# Antibody Fv design against a YprB ribonuclease H-like protein

The target is a bacterial YprB ribonuclease H-like domain-containing protein.

Target sequence: MYHIHMTVLSELKFDGFAERCYEVSSDIWTSKVFLDIETLSLVGTPLTVIGLLQGGEKPKATQLFLLKEEGERELLLRFLELTKDAEVVTYNGANFDIPFINQRLLHHGLGQFVPRAHVDLYLTAKRKFQGKLPSLKQSYLEKHLLGIGRSDDVPSRFVPQYYQEFLLGGDWDSLEKVLRHNYYDITGLANLYLYVEQSLF

Starting Fv, numbered sequentially along each chain: VH: EVQLVESGGGLVQPGGSLRLSCAASGFTFSNYAMHWVRQAPGKGLEWVASIYEFFDEISYADSVKGRFTISADTSKNTAYLQMNSLRAEDTAVYYCARDLTASKYPTFAMGYWGQGTLVTVSS VL: DIQMTQSPSSLSASVGDRVTITCRASQSIILGLAWYQQKPGKAPKLLIYSATRLQSGVPSRFSGSRSGTDFTLTISSLQPEDFATYYCQQVSWDDDGATFGQGTKVEIK

This is the structural model for those sequences.
């Protein structure tokens, strides 16, 4: 079982958004892209973070995060560039992440995000475990299937509030908590995918 | 415009069952987590259970796990609390509440409340 | 597991007084605390969310603040309609869930 670690290589700030790139410590045998987003609301607000983990022999991870509302259009253009021809893996992204991204693309008059293929691990978990486990949350599955805890992560329910503390008060430490949560979501997603593809269920 | 109306309370013997309903209006039901909070006579507030239909997420207080079941019918804009194996300490006014925001993560800040329905568990 | 200790359990005050109610968390939480007002026979009413943010329609004499693990509700000038029981509430750290403080009854002196 892999414990994927990522170390910050660079952070580039643009007008209204930033891109943080990571070195990934281990090979990831699939070339699929693990995708997770953070938002303030289900509708009517910009997305706040997009996390991408590109698997392969030289895996790469990128976080795109919004610094001010006006930066979302350029953030989304960068997202489309990074995910061109990608096969993506999500957790509940068929219901949330992909429709949300496409709603924001439409809002800005951009094209659609249509991945080459999409694996939604929530649907896999639902098929295998609905009615058998007390929770189908990603973090619950990470702990109970893989033995992986998130000791330095914040509870997910605080993520929108931390982003708002950054946005309203310039609290960069709060933004770091949002980015760390997304970090754990994309690494955990990759770990769950690798576990499932090895047919260990 | 947001309205929450609880119903289904009443007198029941220990070991019995009741089903509470929370009829909601004035918002897109599936986009908000719904909460049940109870208050025993003369006592403080105790969270009981929550359901977030958009993400199929349910949670329970330890005091009710295995005995209570929260559910919802989005087509009727109604949340339910099925209470089984009732005990005297379950006697309370049961409130239904809506989460403050339509967010990927429920805040558990309860912005809107119903009037409550009384459940009495007594011989 | 985060435990909340609310103090005082009751207080007596006069109209015009500055009233302070404190909740202490057993662990650091940054923004998850809410404050509620409840009058006899009525449902609770949300006053403050995210420790410091005033809910729409709540008078500006109510404010919330935080210092470390201490969260404070302040009523800057108590009004006759403010005599009620006040509850703090935070979400569980370990699970999705909520924990309320035991309440503070504010009575007329």

All structures and binding effects here are computed predictions rather than measurements.

## Step 1: heavy-chain p.Ala102Tyr + light-chain p.Val91Ile

Ala102 (CDR-H3) hydrogen-bonds through its backbone to target Ser41 and Leu42; Val91 (CDR-L3) rests against target Arg157 and Phe158. For predicted binding, the pair is strongly detrimental. No reliable complex emerges, so contacts offer no explanation, though tyrosine may overcrowd the site. The starting design remains the template.

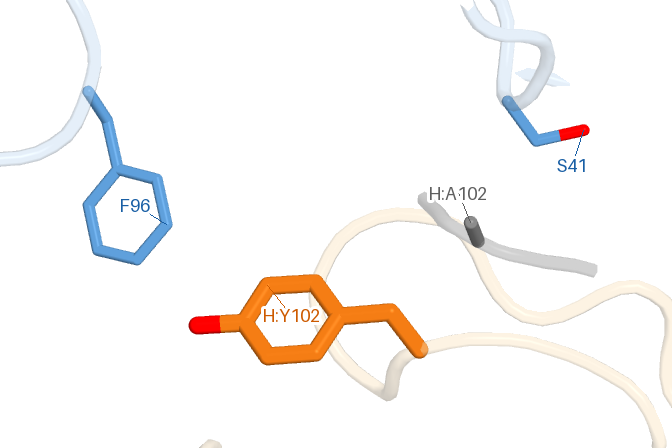
Heavy-chain p.Ala102Tyr near target Ser41 and Phe96, with the old side chain gray, the new orange and the target blue. Throughout, dashed lines are the polar contacts of just the one model drawn; the description keeps to bonds found in a majority of the models.

## Step 2: heavy-chain p.Asp56Ile + light-chain p.Arg53Gln

Asp56 (CDR-H2) hydrogen-bonds to target Tyr122 and pairs with Lys126; Arg53 (CDR-L2) hydrogen-bonds to target Gln164. The model says these substitutions weaken the interface. Ile56 merely leans on Tyr122 and Gln53 disengages, suggesting that the lost polar contacts matter. The template stands.

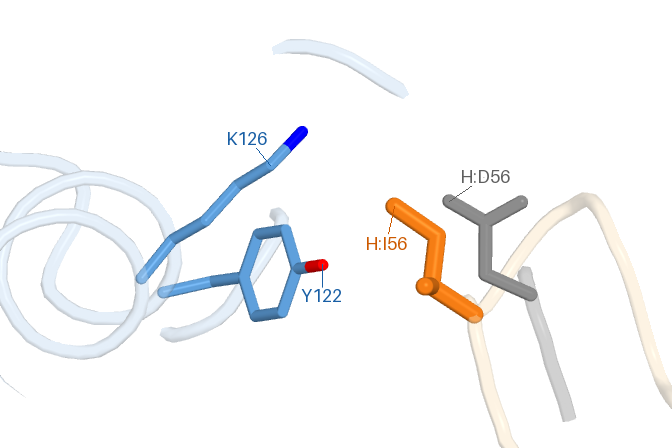
Heavy-chain p.Asp56Ile beside target Tyr122 and Lys126.

## Step 3: light-chain p.Ile30Thr + p.Leu31Phe

Both CDR-L1 residues lie against target Tyr162. The predicted effect is favorable. Thr30 makes only glancing contact, but Phe31 spreads across target Gln161, Tyr162 and Glu165, and light-chain Ser50 gains a hydrogen bond to Gln161. The ring plausibly covers this helix better. This variant becomes the template.

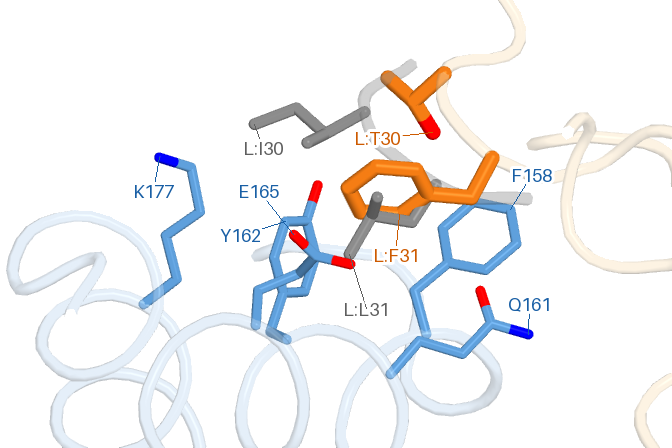
Light-chain p.Ile30Thr + p.Leu31Phe near target Phe158, Gln161, Tyr162 and Glu165.

## Step 4: light-chain p.Arg53Lys + p.Ser92Glu

Arg53 now forms a salt bridge with target Glu165, while the Ser92 backbone (CDR-L3) bonds to target Arg157. The computed binding verdict is an improvement. Lys53 gives up the bridge, but Glu92 settles against target Phe158. Arg157 gains backbone bonds from light-chain Val91 and Asp94 and packing from heavy-chain Phe108, which may outweigh the losses. Both substitutions are kept.

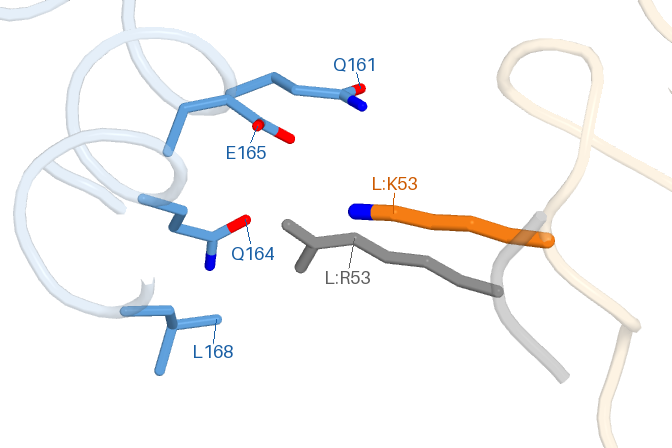
Light-chain p.Arg53Lys near target Gln161, Gln164 and Glu165.

## Step 5: light-chain p.Glu92Phe + p.Asp94Ile

In CDR-L3, Glu92 contacts target Phe158, and Asp94 hydrogen-bonds to target Ser156 and Arg157. Predicted affinity is much lower than the template's. Phe92 makes a backbone bond to Arg157, but Ile94 only grazes that residue. A hydrocarbon probably cannot replace the carboxylate at this polar site. Neither is kept.

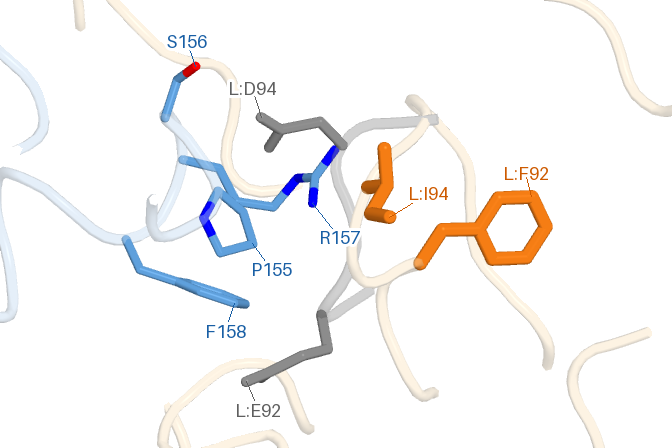
Light-chain p.Glu92Phe + p.Asp94Ile beside target Pro155, Ser156, Arg157 and Phe158.

## Step 6: heavy-chain p.Asn31Tyr + light-chain p.Trp93Tyr

Asn31 (CDR-H1) touches target Leu42; Trp93 (CDR-L3) contacts target Pro155 and Arg157. The pair makes predicted binding stronger. Tyr93 has no stable contact, whereas Tyr31 covers target Leu42 and Val43, so burying this hydrophobic loop is a likely contribution. Both enter the template.

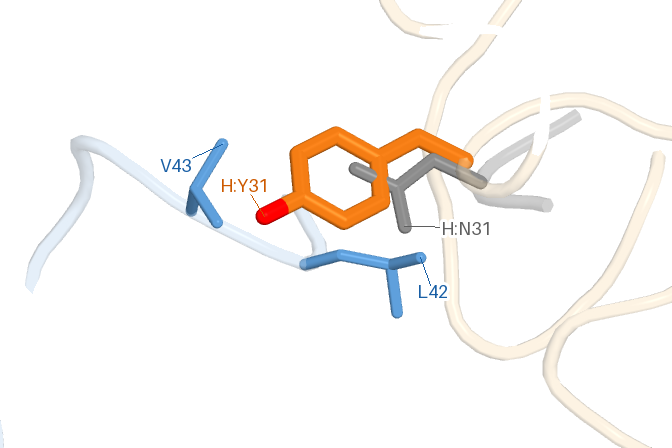
Heavy-chain p.Asn31Tyr against target Leu42 and Val43.

## Step 7: light-chain p.Phe31Ser + p.Asp94Glu

Phe31 covers target Phe158, Gln161, Tyr162 and Glu165; the Asp94 backbone bonds to target Arg157. For predicted binding, the combination is roughly neutral. Ser31 loses most of the packing, while Glu94 hydrogen-bonds to target Ser156 and lies along Arg157, perhaps compensating. The template is unchanged.

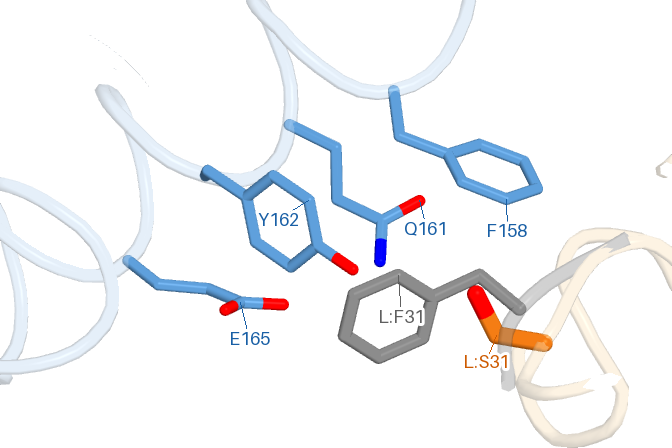
Light-chain p.Phe31Ser near target Phe158, Gln161, Tyr162 and Glu165.

## Step 8: light-chain p.Phe31Pro + p.Glu92Ser

Phe31 and Glu92 both contact target Phe158, with Phe31 extending along the helix. The model says this pair weakens the interface. Pro31 retains only Phe158 and Tyr162, Ser92 scarcely reaches target Arg157, and CDR-L3 loses backbone bonds to that arginine. Those losses may explain the decline. Neither is kept.

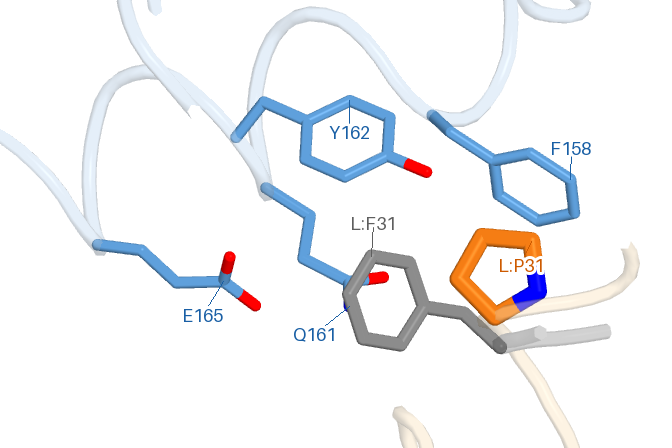
Light-chain p.Phe31Pro near target Phe158, Gln161, Tyr162 and Glu165.

## Step 9: heavy-chain p.Lys104Met + light-chain p.Phe31Leu

Lys104 (CDR-H3) pairs with target Asp36, bonds to the Ile37 backbone and lies against Phe96; Phe31 covers the target's Tyr162 helix. The predicted effect is highly unfavorable. Met104 packs against target Glu38, Thr39 and Phe96, and Leu31 covers less helix. Removing the positive charge from an acidic site is the likelier cost. The template stands.

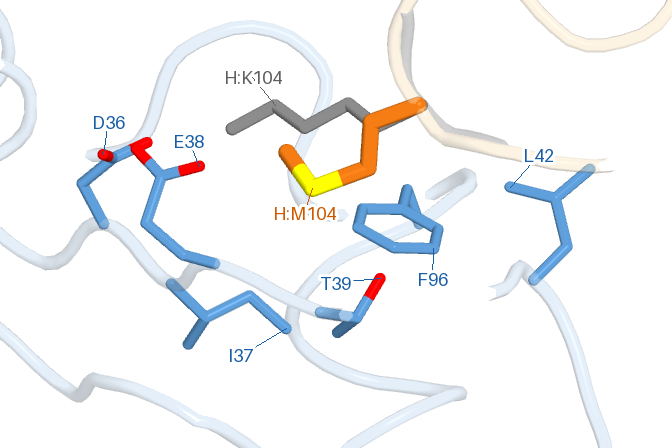
Heavy-chain p.Lys104Met among target Asp36, Ile37, Glu38 and Phe96.

## Step 10: heavy-chain p.Ala102Gly + light-chain p.Gly32Trp + p.Asp96His

Ala102 bonds to target Ser41 and Leu42, Gly32 (CDR-L1) brushes target Phe158, and Asp96 (CDR-L3) pairs with target Lys137. The computed verdict is much worse binding. Gly102 keeps only the Leu42 bond, and His96 loses the salt bridge. Trp32 packs on Phe158, apparently displacing light-chain Phe31. No single cause is isolated, and all are discarded.

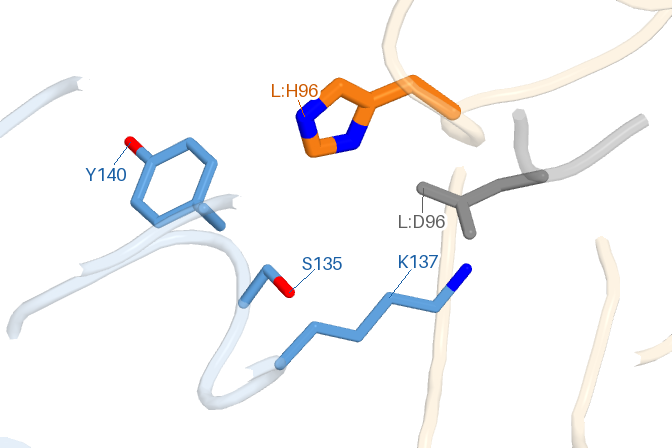
Light-chain p.Asp96His near target Ser135, Lys137 and Tyr140.

## Step 11: heavy-chain p.Glu57Pro + light-chain p.Lys53Gln

Glu57 (CDR-H2) lies against target Lys137, and Lys53 against target Gln161. Predicted affinity falls far below the template's. Both replacements lose contact. Proline may distort CDR-H2, and each substitution removes a charge complementary to the nearby target surface. Neither is kept.

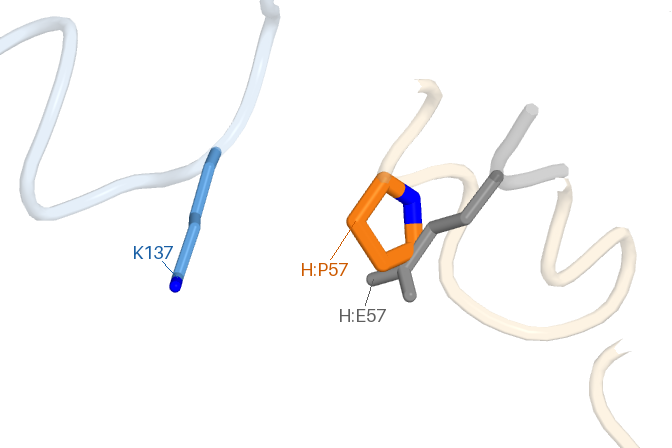
Heavy-chain p.Glu57Pro near target Lys137.

## Step 12: heavy-chain p.Tyr31Phe + light-chain p.Thr30Trp

Tyr31 covers target Leu42 and Val43; Thr30 skims target Phe158 and Tyr162. The pair makes predicted binding weaker. Phe31 preserves the loop packing, while bulky Trp30 only grazes target Tyr162 and Lys177. These contacts do not clearly explain the loss. The template stands.

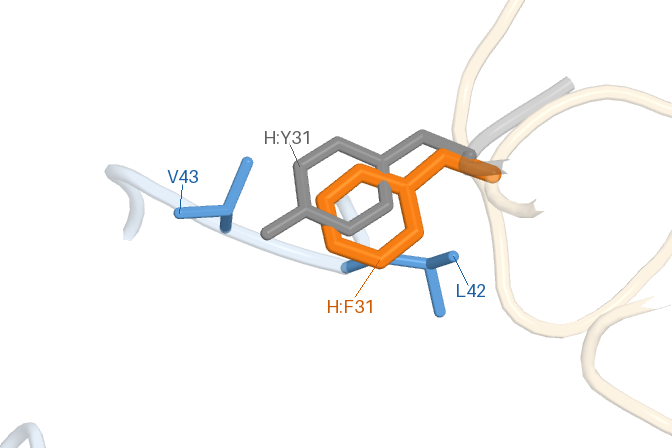
Heavy-chain p.Tyr31Phe against target Leu42 and Val43.

## Step 13: heavy-chain p.Ser103Leu + light-chain p.Asp94Ser

Ser103 (CDR-H3) lightly touches target Leu40, Ser41, Leu42 and Pro160; Asp94 bonds to target Arg157. For predicted binding, the pair is strongly detrimental. Leu103 packs against Pro160, but Ser94 largely disengages and light-chain Asp96 loses target Lys137. CDR-L3 may depend on an acid at 94, although leucine could also crowd CDR-H3. Neither is kept.

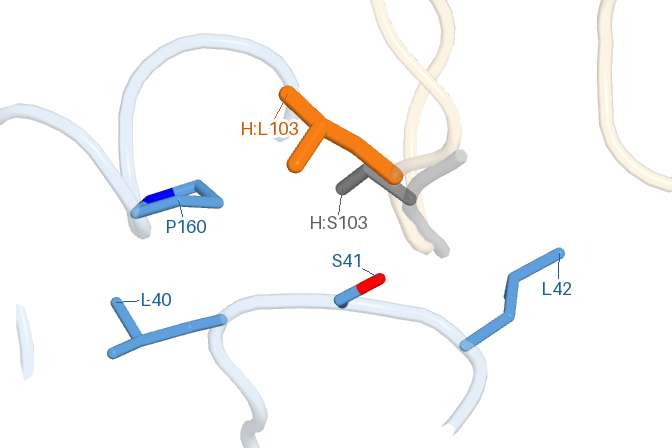
Heavy-chain p.Ser103Leu near target Leu40, Ser41, Leu42 and Pro160.

## Step 14: heavy-chain p.Tyr31Phe + p.Lys104Asn

Tyr31 covers target Leu42 and Val43; Lys104 engages target Asp36, Ile37 and Phe96. The model says the interface weakens sharply. Phe31 packs as before. Asn104 keeps Phe96 and hydrogen-bonds to target Thr39 but loses Asp36 and Ile37. As with methionine, the missing charge is the probable cause. The template stands.

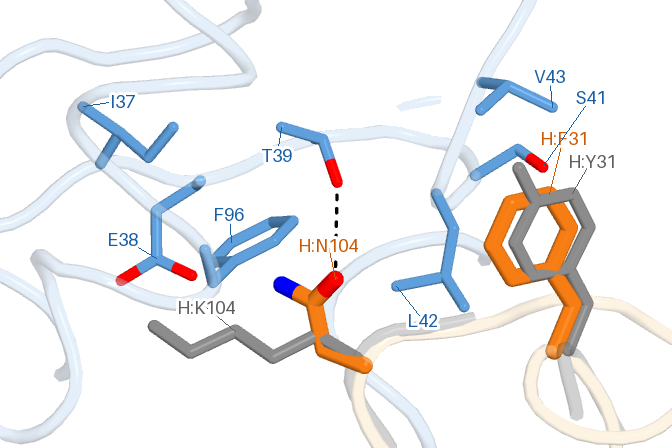
Heavy-chain p.Tyr31Phe + p.Lys104Asn near target Ile37, Thr39, Leu42, Val43 and Phe96.

## Step 15: heavy-chain p.Thr107Ser + light-chain p.Phe31Pro

Thr107 (CDR-H3) brushes target Arg157; Phe31 spans the target helix from Phe158 to Glu165. The predicted effect is unfavorable. Ser107 loses contact, Pro31 retains only target Gln161 and Tyr162, and heavy-chain Tyr105 releases target His181. Since serine was tolerated at light-chain 31 in step 7, proline's rigidity may matter more than its size. Neither is kept.

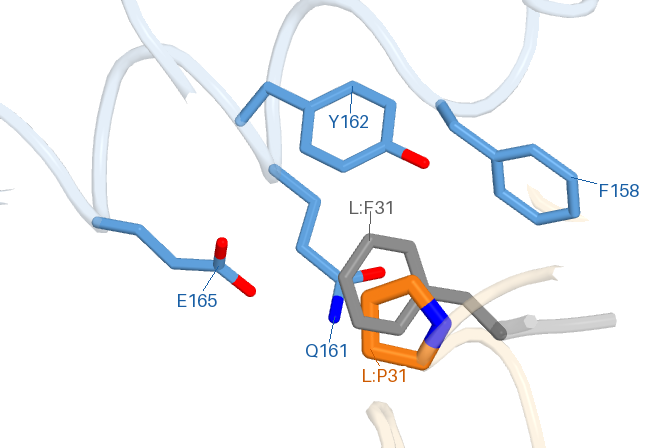
Light-chain p.Phe31Pro beside target Phe158, Gln161, Tyr162 and Glu165.

## Step 16: heavy-chain p.Glu53Ala + p.Ala102Ser + light-chain p.Val91Ser

Glu53 (CDR-H2) has no stable target contact. The Ala102 backbone bonds to target Ser41 and Leu42, and that of Val91 to target Arg157. The computed binding verdict is an improvement. Ala53 stays clear, Ser102 keeps only the Leu42 bond, and Ser91 keeps Arg157. Light-chain Tyr93 and Asp94 gain packing on target Pro155, suggesting a better-seated CDR-L3, though credit cannot be apportioned. All enter the template.

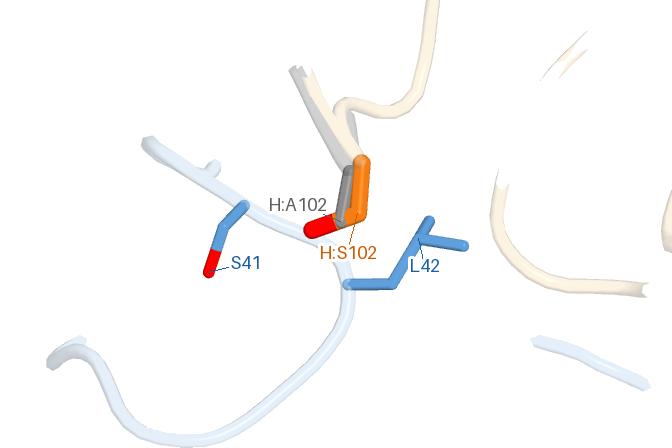
Heavy-chain p.Ala102Ser beside target Ser41 and Leu42.

## Step 17: heavy-chain p.Tyr52Arg + p.Tyr105His

Tyr52 (CDR-H2) grazes target Leu42; Tyr105 (CDR-H3) rests on target Ser156 and Arg157 and hydrogen-bonds to His181. Predicted affinity is lower than the template's. The shorter His105 keeps the packing but misses His181. Arg52 stays peripheral, yet heavy-chain Asp56 loses its bridge to target Lys126. Either loss could contribute, and neither substitution is kept.

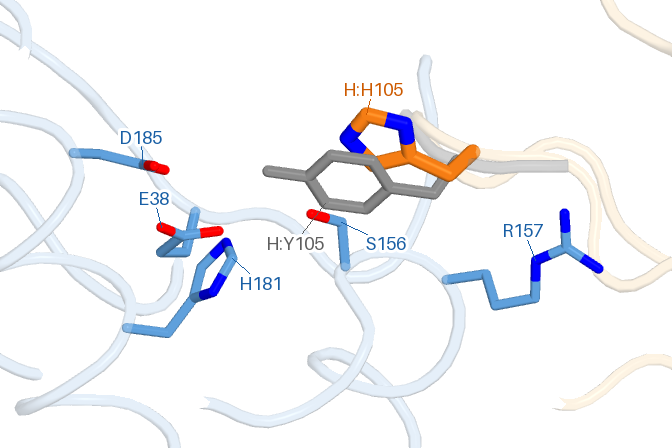
Heavy-chain p.Tyr105His near target Ser156, Arg157 and His181.

## What the predictions favor

The best design comes from step 16 and carries the substitutions of steps 3, 4, 6 and 16. Its interface is confidently modelled, and its predicted binding far exceeds the starting design's.

Final Fv: VH: EVQLVESGGGLVQPGGSLRLSCAASGFTFSYYAMHWVRQAPGKGLEWVASIYAFFDEISYADSVKGRFTISADTSKNTAYLQMNSLRAEDTAVYYCARDLTSSKYPTFAMGYWGQGTLVTVSS VL: DIQMTQSPSSLSASVGDRVTITCRASQSITFGLAWYQQKPGKAPKLLIYSATKLQSGVPSRFSGSRSGTDFTLTISSLQPEDFATYYCQQSEYDDDGATFGQGTKVEIK

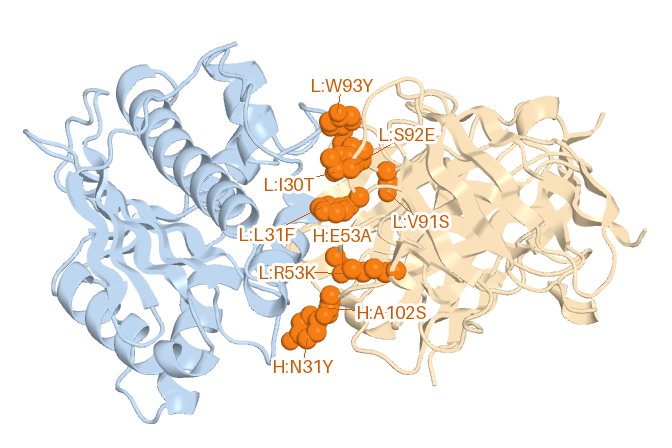
The final complex, with the target pale blue, the binder pale orange and substituted side chains as orange spheres.

Because substitutions arrive in groups, preferences at single positions remain inferences. On the heavy chain, the predictions favor Lys104 against target Asp36 and Tyr105 reaching target His181. Aromatics at 31, 54 and 55 cover the hydrophobic surface of target Leu42, Val43 and Phe96. Acids at 56 and 57 face target Lys126 and Lys137, and alanine or serine at 102 holds the Leu42 backbone.

On the light chain, they favor CDR-L3 backbone bonds around target Arg157, with an acid at 94 and Glu92 against target Phe158. Phenylalanine at 31 suits the target's Tyr162 helix without being indispensable, and a basic residue suits 53.

Changes to avoid are neutralizing heavy-chain 104 or light-chain 94, placing proline at light-chain 31 or heavy-chain 57, and adding bulk at heavy-chain 102 and 103 or light-chain 30 and 32.